# A nanobody on the helical face of a hemerythrin

The surface this nanobody covers is a stretch of helices on a hemerythrin family protein from Comamonadaceae, with methionine and tyrosine near its middle and charged side chains toward its edges. All structures and outcomes here come from prediction, and none from binding measurements.

Target sequence: MNIEWKDSYLVGDGRIDSQHRHLFKLADLVVNAPDQNEFRLAAMQLYGYMRTHFADEEILMRTSNYPAYHEHQQLHNELLTRFNAISHSFAQGVWNKDEILAFMTTWLLEHIGQEDAKIAAYIRQQSP

Starting nanobody: QVQLQESGGGLVQAGGSLRLSCAASGNTSDIYVSGWYRQAPGKEREFVASIFLEWFTEYADSVKGRFTISRDNAKNTVYLQMNSLKPEDTAVYYCAVIVAGYGYYGLEYAYWGQGTQVTVSS

Here is the predicted structure of the unmutated complex.
């Protein structure tokens, strides 16, 4: 299965949209990894980039005084924790492609499409 | 900034064991890969072992089955248990880490320790 970027995922901030586009590419590498070694390499790249993306969003939320900053930060921590749990299961020999796909789908649809869009909408309201 | 301090090296007879430690200090929350490398006199530095988060380990073929990498997150310390040591394992052992944040996302080791000498006598 391929995870493809679609323009319907745009939130309207050039930097964030570019990062979301890259996250889709990295998520696709994880989902389609053919063995444990390639999964490990793809997972390392995705995890590092997720941390970078979350750090950039957290700076944006702080500098814009986003009211739900702490709640959103908690969602970031929960996503990283779930990623770690999936990696742990895989490292123990439990290769569950459906669980990996479900995590990637939930991450992309809920976080990018809903939660990150709220940040962009708030910022637009501050500059009518 | 992350600072790394190795310890546990020394002189040991062939067949013996050593446990190396790498204690991390500073902004350690950004570390997600820790690794061990070694360099023998006159040779290039070579990969020994790495650990991604707490679970994914990788080993050089020359040490598989003899060396074990592990991590204690509470102490911010990574270990290398070295068993069945051979004279060929004689080298300076370095720990290194990959960190995340502020534009870093690749597989480049950002910080290295000063190294600890391991000498295996026959």
């Amino acid at each position: 299965m391929n995870i493809e970027w679609k323009d319907s995922y745009l939130v309207g901030d050039g930097r964030i949209d570019s990062q979301h586009r890259h996250l889709f590419k990295l998520a696709d590498l994880v989902v389609n990894a053919p063995d444990q070694n390639e999964f490990r390499l793809a997972a390392m790249q995705l995890y590092g980039y997720m941390r970078t993306h979350f750090a950039d969003e957290e700076i944006l939320m702080r500098t814009s005084n986003y009211p739900a900053y702490h709640e959103h930060q908690q969602l970031h921590n929960e996503l990283l924790t779930r990623f770690n749990a999936i990696s742990h299961s895989f490292a123990q020999g439990v290769w569950n492609k459906d669980e990996i796909l479900a995590f990637m789908t939930t991450w992309l649809l809920e976080h990018i499409g809903q939660e990150d869009a709220k940040i962009a909408a708030y910022i637009r309201q501050q500059s009518p | 900034q992350v600072q790394l301090q190795e310890s546990g090296g020394g002189l040991v007879q062939a067949g013996g064991s050593l446990r190396l430690s790498c204690a991390a200090s500073g902004n350690t929350s950004d570390i997600y890969v820790s690794g061990w490398y070694r360099q023998a006199p006159g040779k290039e530095r070579e990969f020994v072992a790495s650990i991604f988060l707490e679970w994914f380990t990788e080993y050089a073929d020359s040490v598989k089955g003899r060396f074990t990498i592990s991590r204690d997150n509470a102490k911010n310390t990574v270990y290398l248990q070295m068993n069945s040591l051979k004279p060929e394992d004689t080298a300076v052992y370095y720990c290194a880490v990959i960190v995340a944040g502020y534009g870093y996302y690749g597989l480049e080791y950002a910080y290295w320790g000063q190294g600890t000498q391991v000498t295996v006598s026959s």

Numbering is sequential along each chain. Each candidate is made from, and compared with, the best design so far, called the baseline.

## The patch around target Met44 and Tyr47

The first candidate changes binder Tyr32 to Gln in CDR1, where the ring lies against target Tyr47 and Gly48. It ranks far lower, and no reliable pose emerges. Glycine leaves a flat spot on a helix, which an aromatic ring probably covers better than a flexible amide.

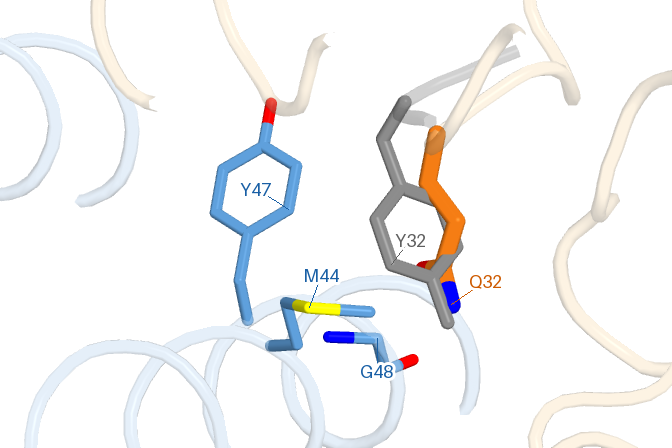
Binder Tyr32 to Gln, with the old side chain gray, the new one orange, and target Met44, Tyr47 and Gly48 blue. These views use one predicted model apiece and draw its polar contacts as dashes; only those that persist from model to model count as bonds in the text.

Next come binder Val33 to Ala and Tyr104 to Leu. The valine touches target Met44, while the tyrosine's backbone hydrogen-bonds to target Thr52. The pair is predicted to impair binding severely, leaving the nanobody's position uncertain. Alanine may be too short to reach the methionine, though either replacement could be responsible.

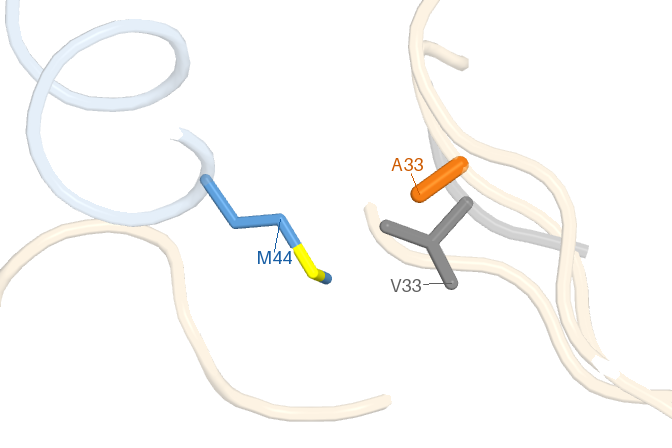
Binder Val33 to Ala beside target Met44.

Binder Asp30 to Glu, Phe52 to Leu and Leu107 to Met are tried together. On the target, the aspartate forms a salt bridge with Arg51, the phenylalanine covers Ala43, Met44 and Tyr47, and the leucine meets Met44 and Gln45. This is a much poorer predicted binder, without a dependable pose. Loss of the central ring is one possible cause.

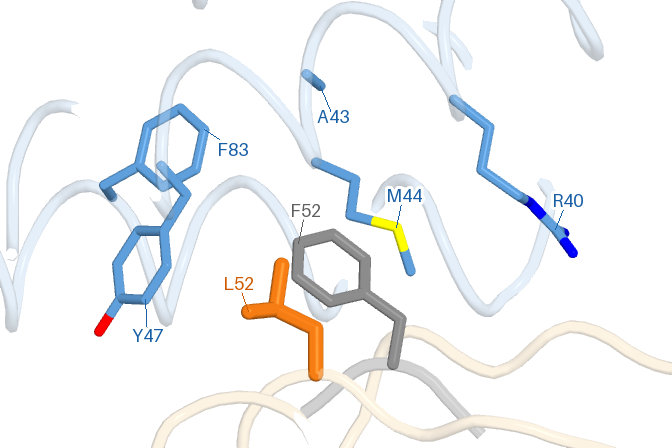
Binder Phe52 to Leu among target Arg40, Ala43, Met44, Tyr47 and Phe83.

Another candidate combines binder Tyr32 to Lys, Ile98 to Leu and Gly101 to Ala. The tyrosine rests on target Tyr47 and Gly48; the others only graze target Met44 and Thr52, respectively. It is far inferior by the score and cannot be placed reliably. Lysine, like glutamine, may be a poor substitute for a flat ring, but its effect is not isolated.

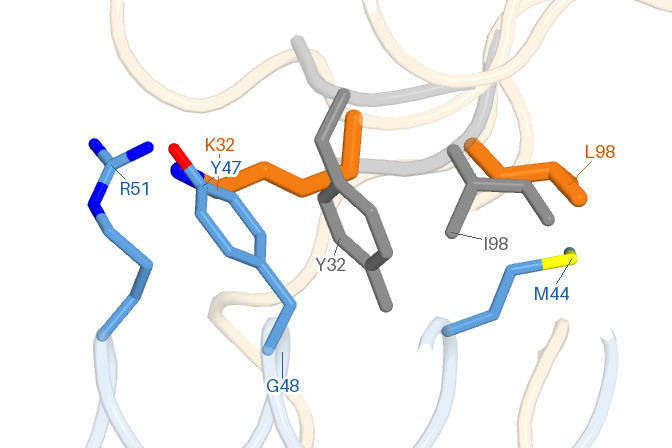
Binder Tyr32 to Lys and Ile98 to Leu, overlaid on the baseline pose near target Met44, Tyr47, Gly48 and Arg51.

## CDR2 between target Arg40 and His88

Binder Trp55 to Tyr, Phe56 to Leu and Glu58 to Asp all lie in CDR2. The tryptophan hydrogen-bonds to target Asn84 and leans on His88; the phenylalanine contacts target Phe39, Arg40, Ser87, Phe90 and Ala91; the glutamate touches target Arg40. The candidate ranks higher and becomes the baseline.

The new tyrosine keeps the histidine contact without the hydrogen bond, and the aspartate stays against the arginine. The leucine gives up target Phe39 but adds a backbone hydrogen bond to target Arg40. Smaller side chains may let the loop settle more comfortably, although no single replacement can take the credit.

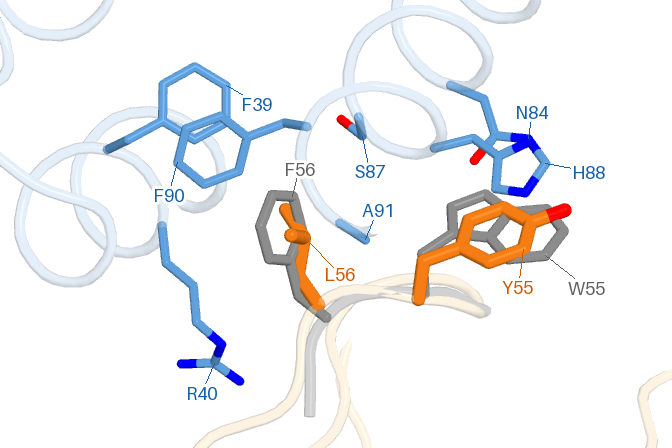
Binder Phe56 to Leu and Trp55 to Tyr, with target Phe39, Arg40, Asn84, His88 and Phe90.

Binder Leu56 to Val and Asp58 to Asn follow. Both old residues touch target Arg40, and the leucine also reaches target Ser87, Phe90 and Ala91. The modelled interaction gets stronger, so both are carried forward.

Valine retains target Arg40, Ser87 and Phe90, and asparagine still meets the arginine, suggesting that a negative charge is unnecessary there. Hydrogen bonds to that arginine from binder Ser50 and the position 56 backbone disappear, so the contacts do not explain the gain.

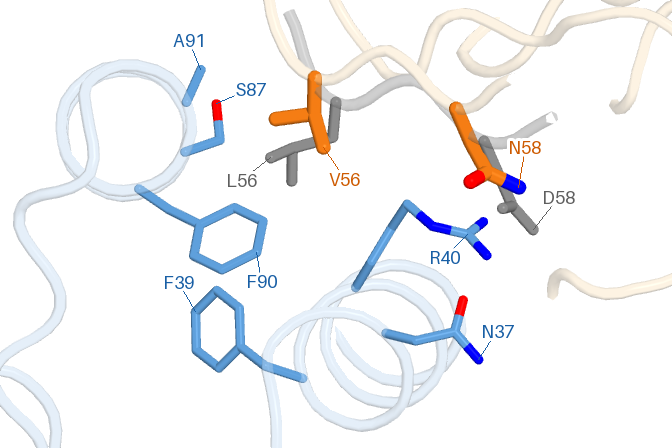
Binder Leu56 to Val and Asp58 to Asn, with target Asn37, Arg40, Ser87 and Phe90.

## The central helix and its borders

Binder Val33 to Leu alters a side chain resting on target Met44. The result is a far poorer predicted binder. Leucine still touches the methionine, and binder Leu53 gains target Phe83, so the contacts offer no clear explanation. The site may prefer valine's particular size and shape.

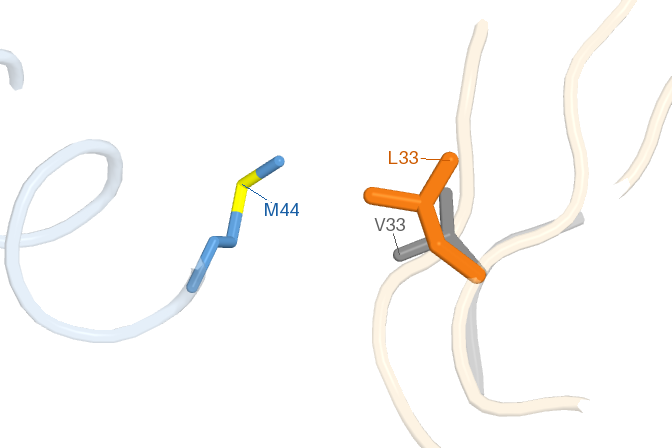
Binder Val33 to Leu beside target Met44.

Binder Glu54 to Arg reverses the charge of a residue that only brushes target Asn84. It ranks much lower, with no trustworthy pose. A positive charge may be unwelcome on a face bearing target Arg40 and Arg51, though the slight original contact cannot establish this.

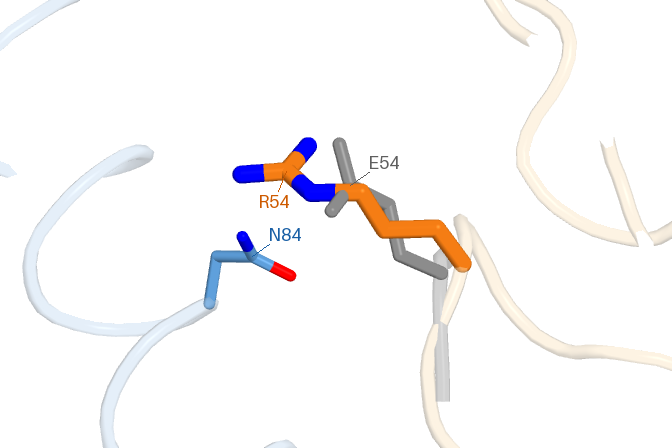
Binder Glu54 to Arg, overlaid on the baseline pose beside target Asn84.

The next candidate carries binder Tyr32 to Trp, Leu53 to Ile and Ala100 to Val. On the target, the tyrosine covers Tyr47 and Gly48, the leucine touches Tyr47 and Asn84, and the alanine meets Arg51. Predicted binding is greatly impaired, and the pose is unresolved. Extra bulk or branching near the backbone may disturb a close fit, even though the chemistry stays similar.

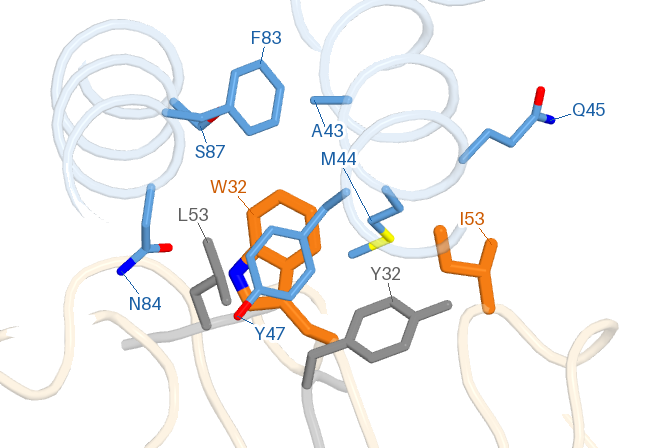
Binder Tyr32 to Trp and Leu53 to Ile, with target Met44, Tyr47, Phe83 and Asn84.

Binder Tyr55 to Gln replaces the ring lying against target His88. The modelled interaction becomes much weaker, and no convincing arrangement is found. Since tryptophan and tyrosine both make this contact, the histidine probably favors an aromatic partner.

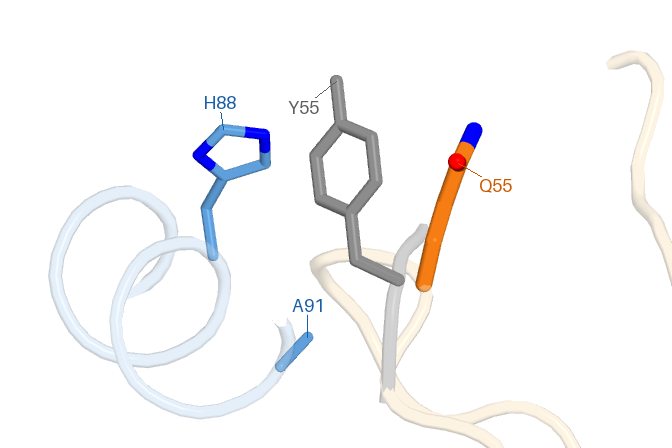
Binder Tyr55 to Gln, overlaid on the baseline pose near target His88 and Ala91.

Binder Val33 to Ile, Phe52 to Tyr and Ile98 to Gly surround target Met44. All the old residues touch it, the isoleucine only marginally, and the phenylalanine also meets target Ala43, Tyr47 and Phe83. This candidate is greatly inferior by the score, and its placement is doubtful. Burying a hydroxyl, crowding the methionine or loosening CDR3 with glycine could each contribute.

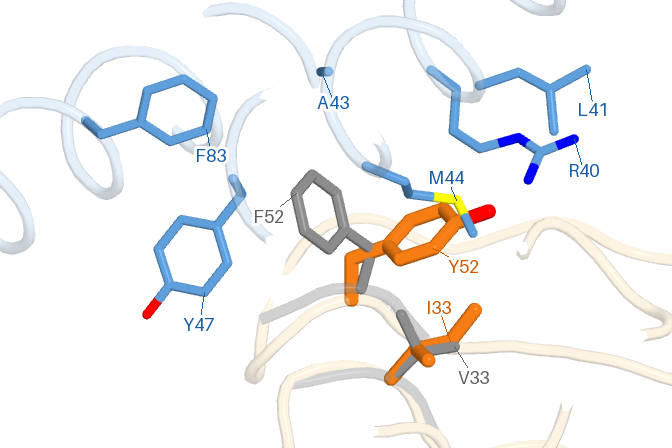
Binder Phe52 to Tyr and Val33 to Ile, overlaid on the baseline pose with target Ala43, Met44, Tyr47 and Phe83.

Binder Ser29 to Tyr, Gly106 to Ile and Leu107 to Phe come next. The serine has a backbone hydrogen bond with target Arg51, the glycine skims target Met44, and the leucine lies on target Met44 and Gln45. The combination ranks far lower and yields no reliable complex. Every replacement adds bulk, so crowding is plausible.

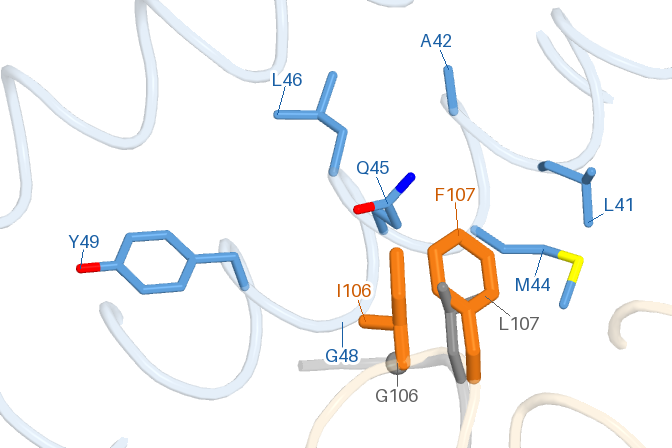
Binder Leu107 to Phe and Gly106 to Ile, overlaid on the baseline pose with target Leu41, Met44, Gln45 and Tyr49.

## The flanks at target Asp56 and Phe90

Binder Tyr102 to Ser changes a CDR3 residue with no consistent target contact. It is predicted to improve binding and joins the baseline.

The serine hydrogen-bonds to target Asp56. Binder Tyr105 now does so too and settles against target Thr52, with which binder Tyr104 regains its backbone hydrogen bond. Meanwhile, binder Asp30 loses its salt bridge to target Arg51, and binder Phe52 leaves target Phe83. A short hydroxyl side chain suits a carboxylate and probably lets the whole loop approach, outweighing those losses.

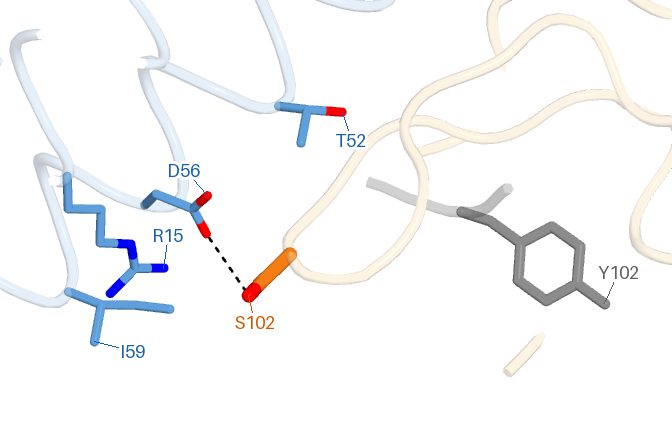
Binder Tyr102 to Ser, with the old binder overlaid on the new pose near target Arg15, Thr52, Asp56 and Ile59.

Binder Val56 to Phe restores the starting residue where valine now contacts target Arg40, Ser87, Phe90 and Ala91. The candidate ranks lower. The ring keeps those partners and adds target Phe39, so wider contact is not necessarily better. A compact side chain appears to fit more easily, in keeping with the earlier CDR2 results.

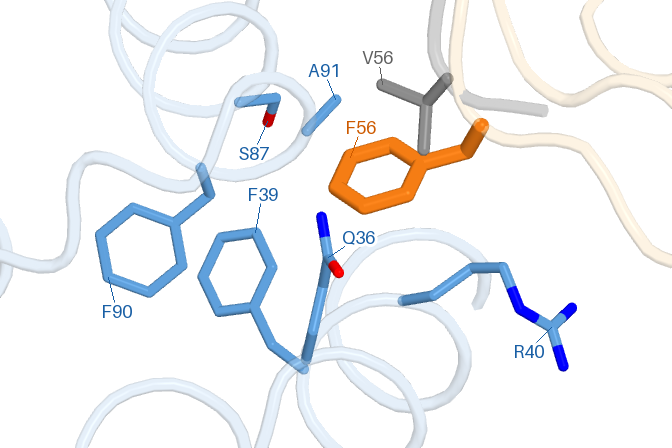
Binder Val56 to Phe among target Phe39, Arg40, Ser87, Phe90 and Ala91.

Binder Ala100 to Pro and Ser102 to Gly alter residues that touch target Arg51 and hydrogen-bond to target Asp56, respectively. The modelled interaction gets far weaker.

Proline keeps the arginine contact, but glycine has no lasting partner. Binder Tyr104 trades its bond to target Thr52 for contact with target His22, and binder Tyr105 leaves target Tyr49 and Thr52. The salt bridge from binder Asp30 returns without compensating. The missing hydroxyl, altered backbone flexibility or both probably shift CDR3.

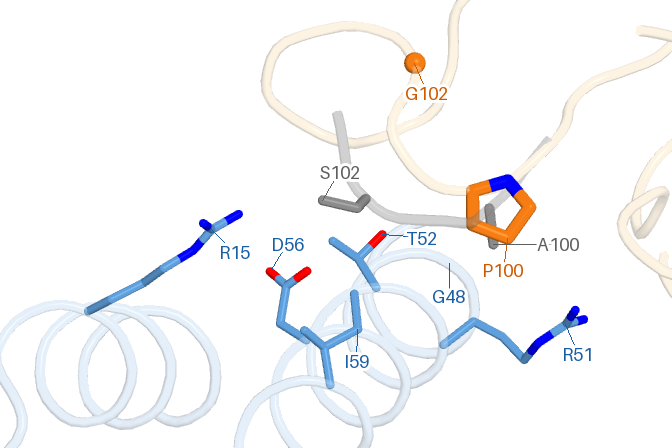
Binder Ala100 to Pro and Ser102 to Gly, with target Arg51, Thr52 and Asp56.

Binder Ile31 to Trp, Ala100 to Asp and Gly101 to Thr are tried together. The isoleucine has no regular partner, the alanine touches target Arg51, and the glycine's backbone hydrogen-bonds to target Thr52. This is a much poorer predicted binder, with no settled pose. Although aspartate could in principle pair with arginine, this turn may lack room for larger residues; the tryptophan could also be at fault.

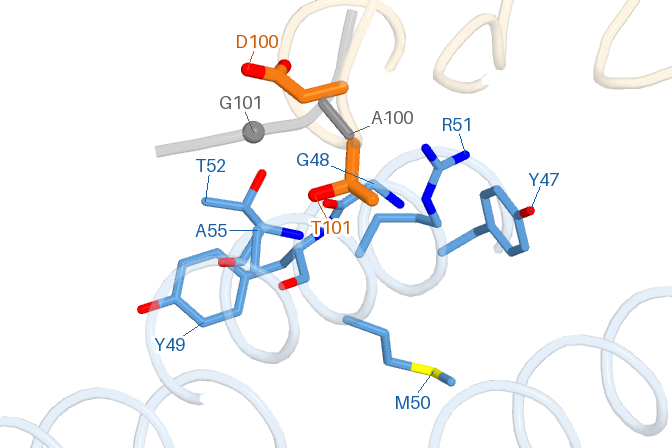
Binder Ala100 to Asp and Gly101 to Thr, overlaid on the baseline pose with target Gly48, Arg51, Thr52 and Ala55.

## The interface as a whole

The best design carries Trp55 to Tyr, Phe56 to Val, Glu58 to Asn and Tyr102 to Ser. It ranks far higher than the starting nanobody, and its interface is predicted with confidence.

Final sequence: QVQLQESGGGLVQAGGSLRLSCAASGNTSDIYVSGWYRQAPGKEREFVASIFLEYVTNYADSVKGRFTISRDNAKNTVYLQMNSLKPEDTAVYYCAVIVAGSGYYGLEYAYWGQGTQVTVSS

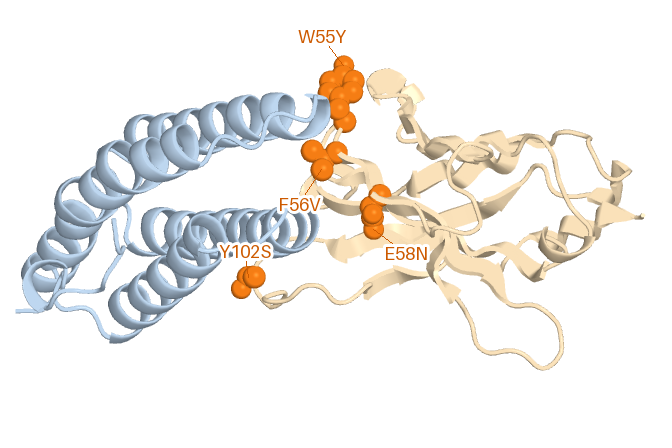
The final complex, with the target pale blue, the binder pale orange and side chains that differ from the start as orange spheres.

The predictions favor a closely fitted hydrophobic center, with binder Tyr32 over target Tyr47 and Gly48, and binder Val33 against target Met44. Binder Phe52, Leu53 and Leu107 complete this patch, though none is varied alone. On one flank, the models prefer an aromatic ring at binder position 55 for target His88 and a compact hydrophobic residue at binder position 56, while accepting a neutral amide at 58. On the other, they favor serine at binder position 102, joining binder Tyr105 in hydrogen bonding to target Asp56, probably helped by small residues at binder positions 100 and 101.

They disfavor replacing the binder's rings at 32 or 55 with flexible polar chains, lengthening Val33, putting arginine at 54 and, less certainly, adding bulk around the center. Recovering the salt bridge to target Arg51 does not appear worth disturbing the hold of CDR3 on target Thr52 and Asp56.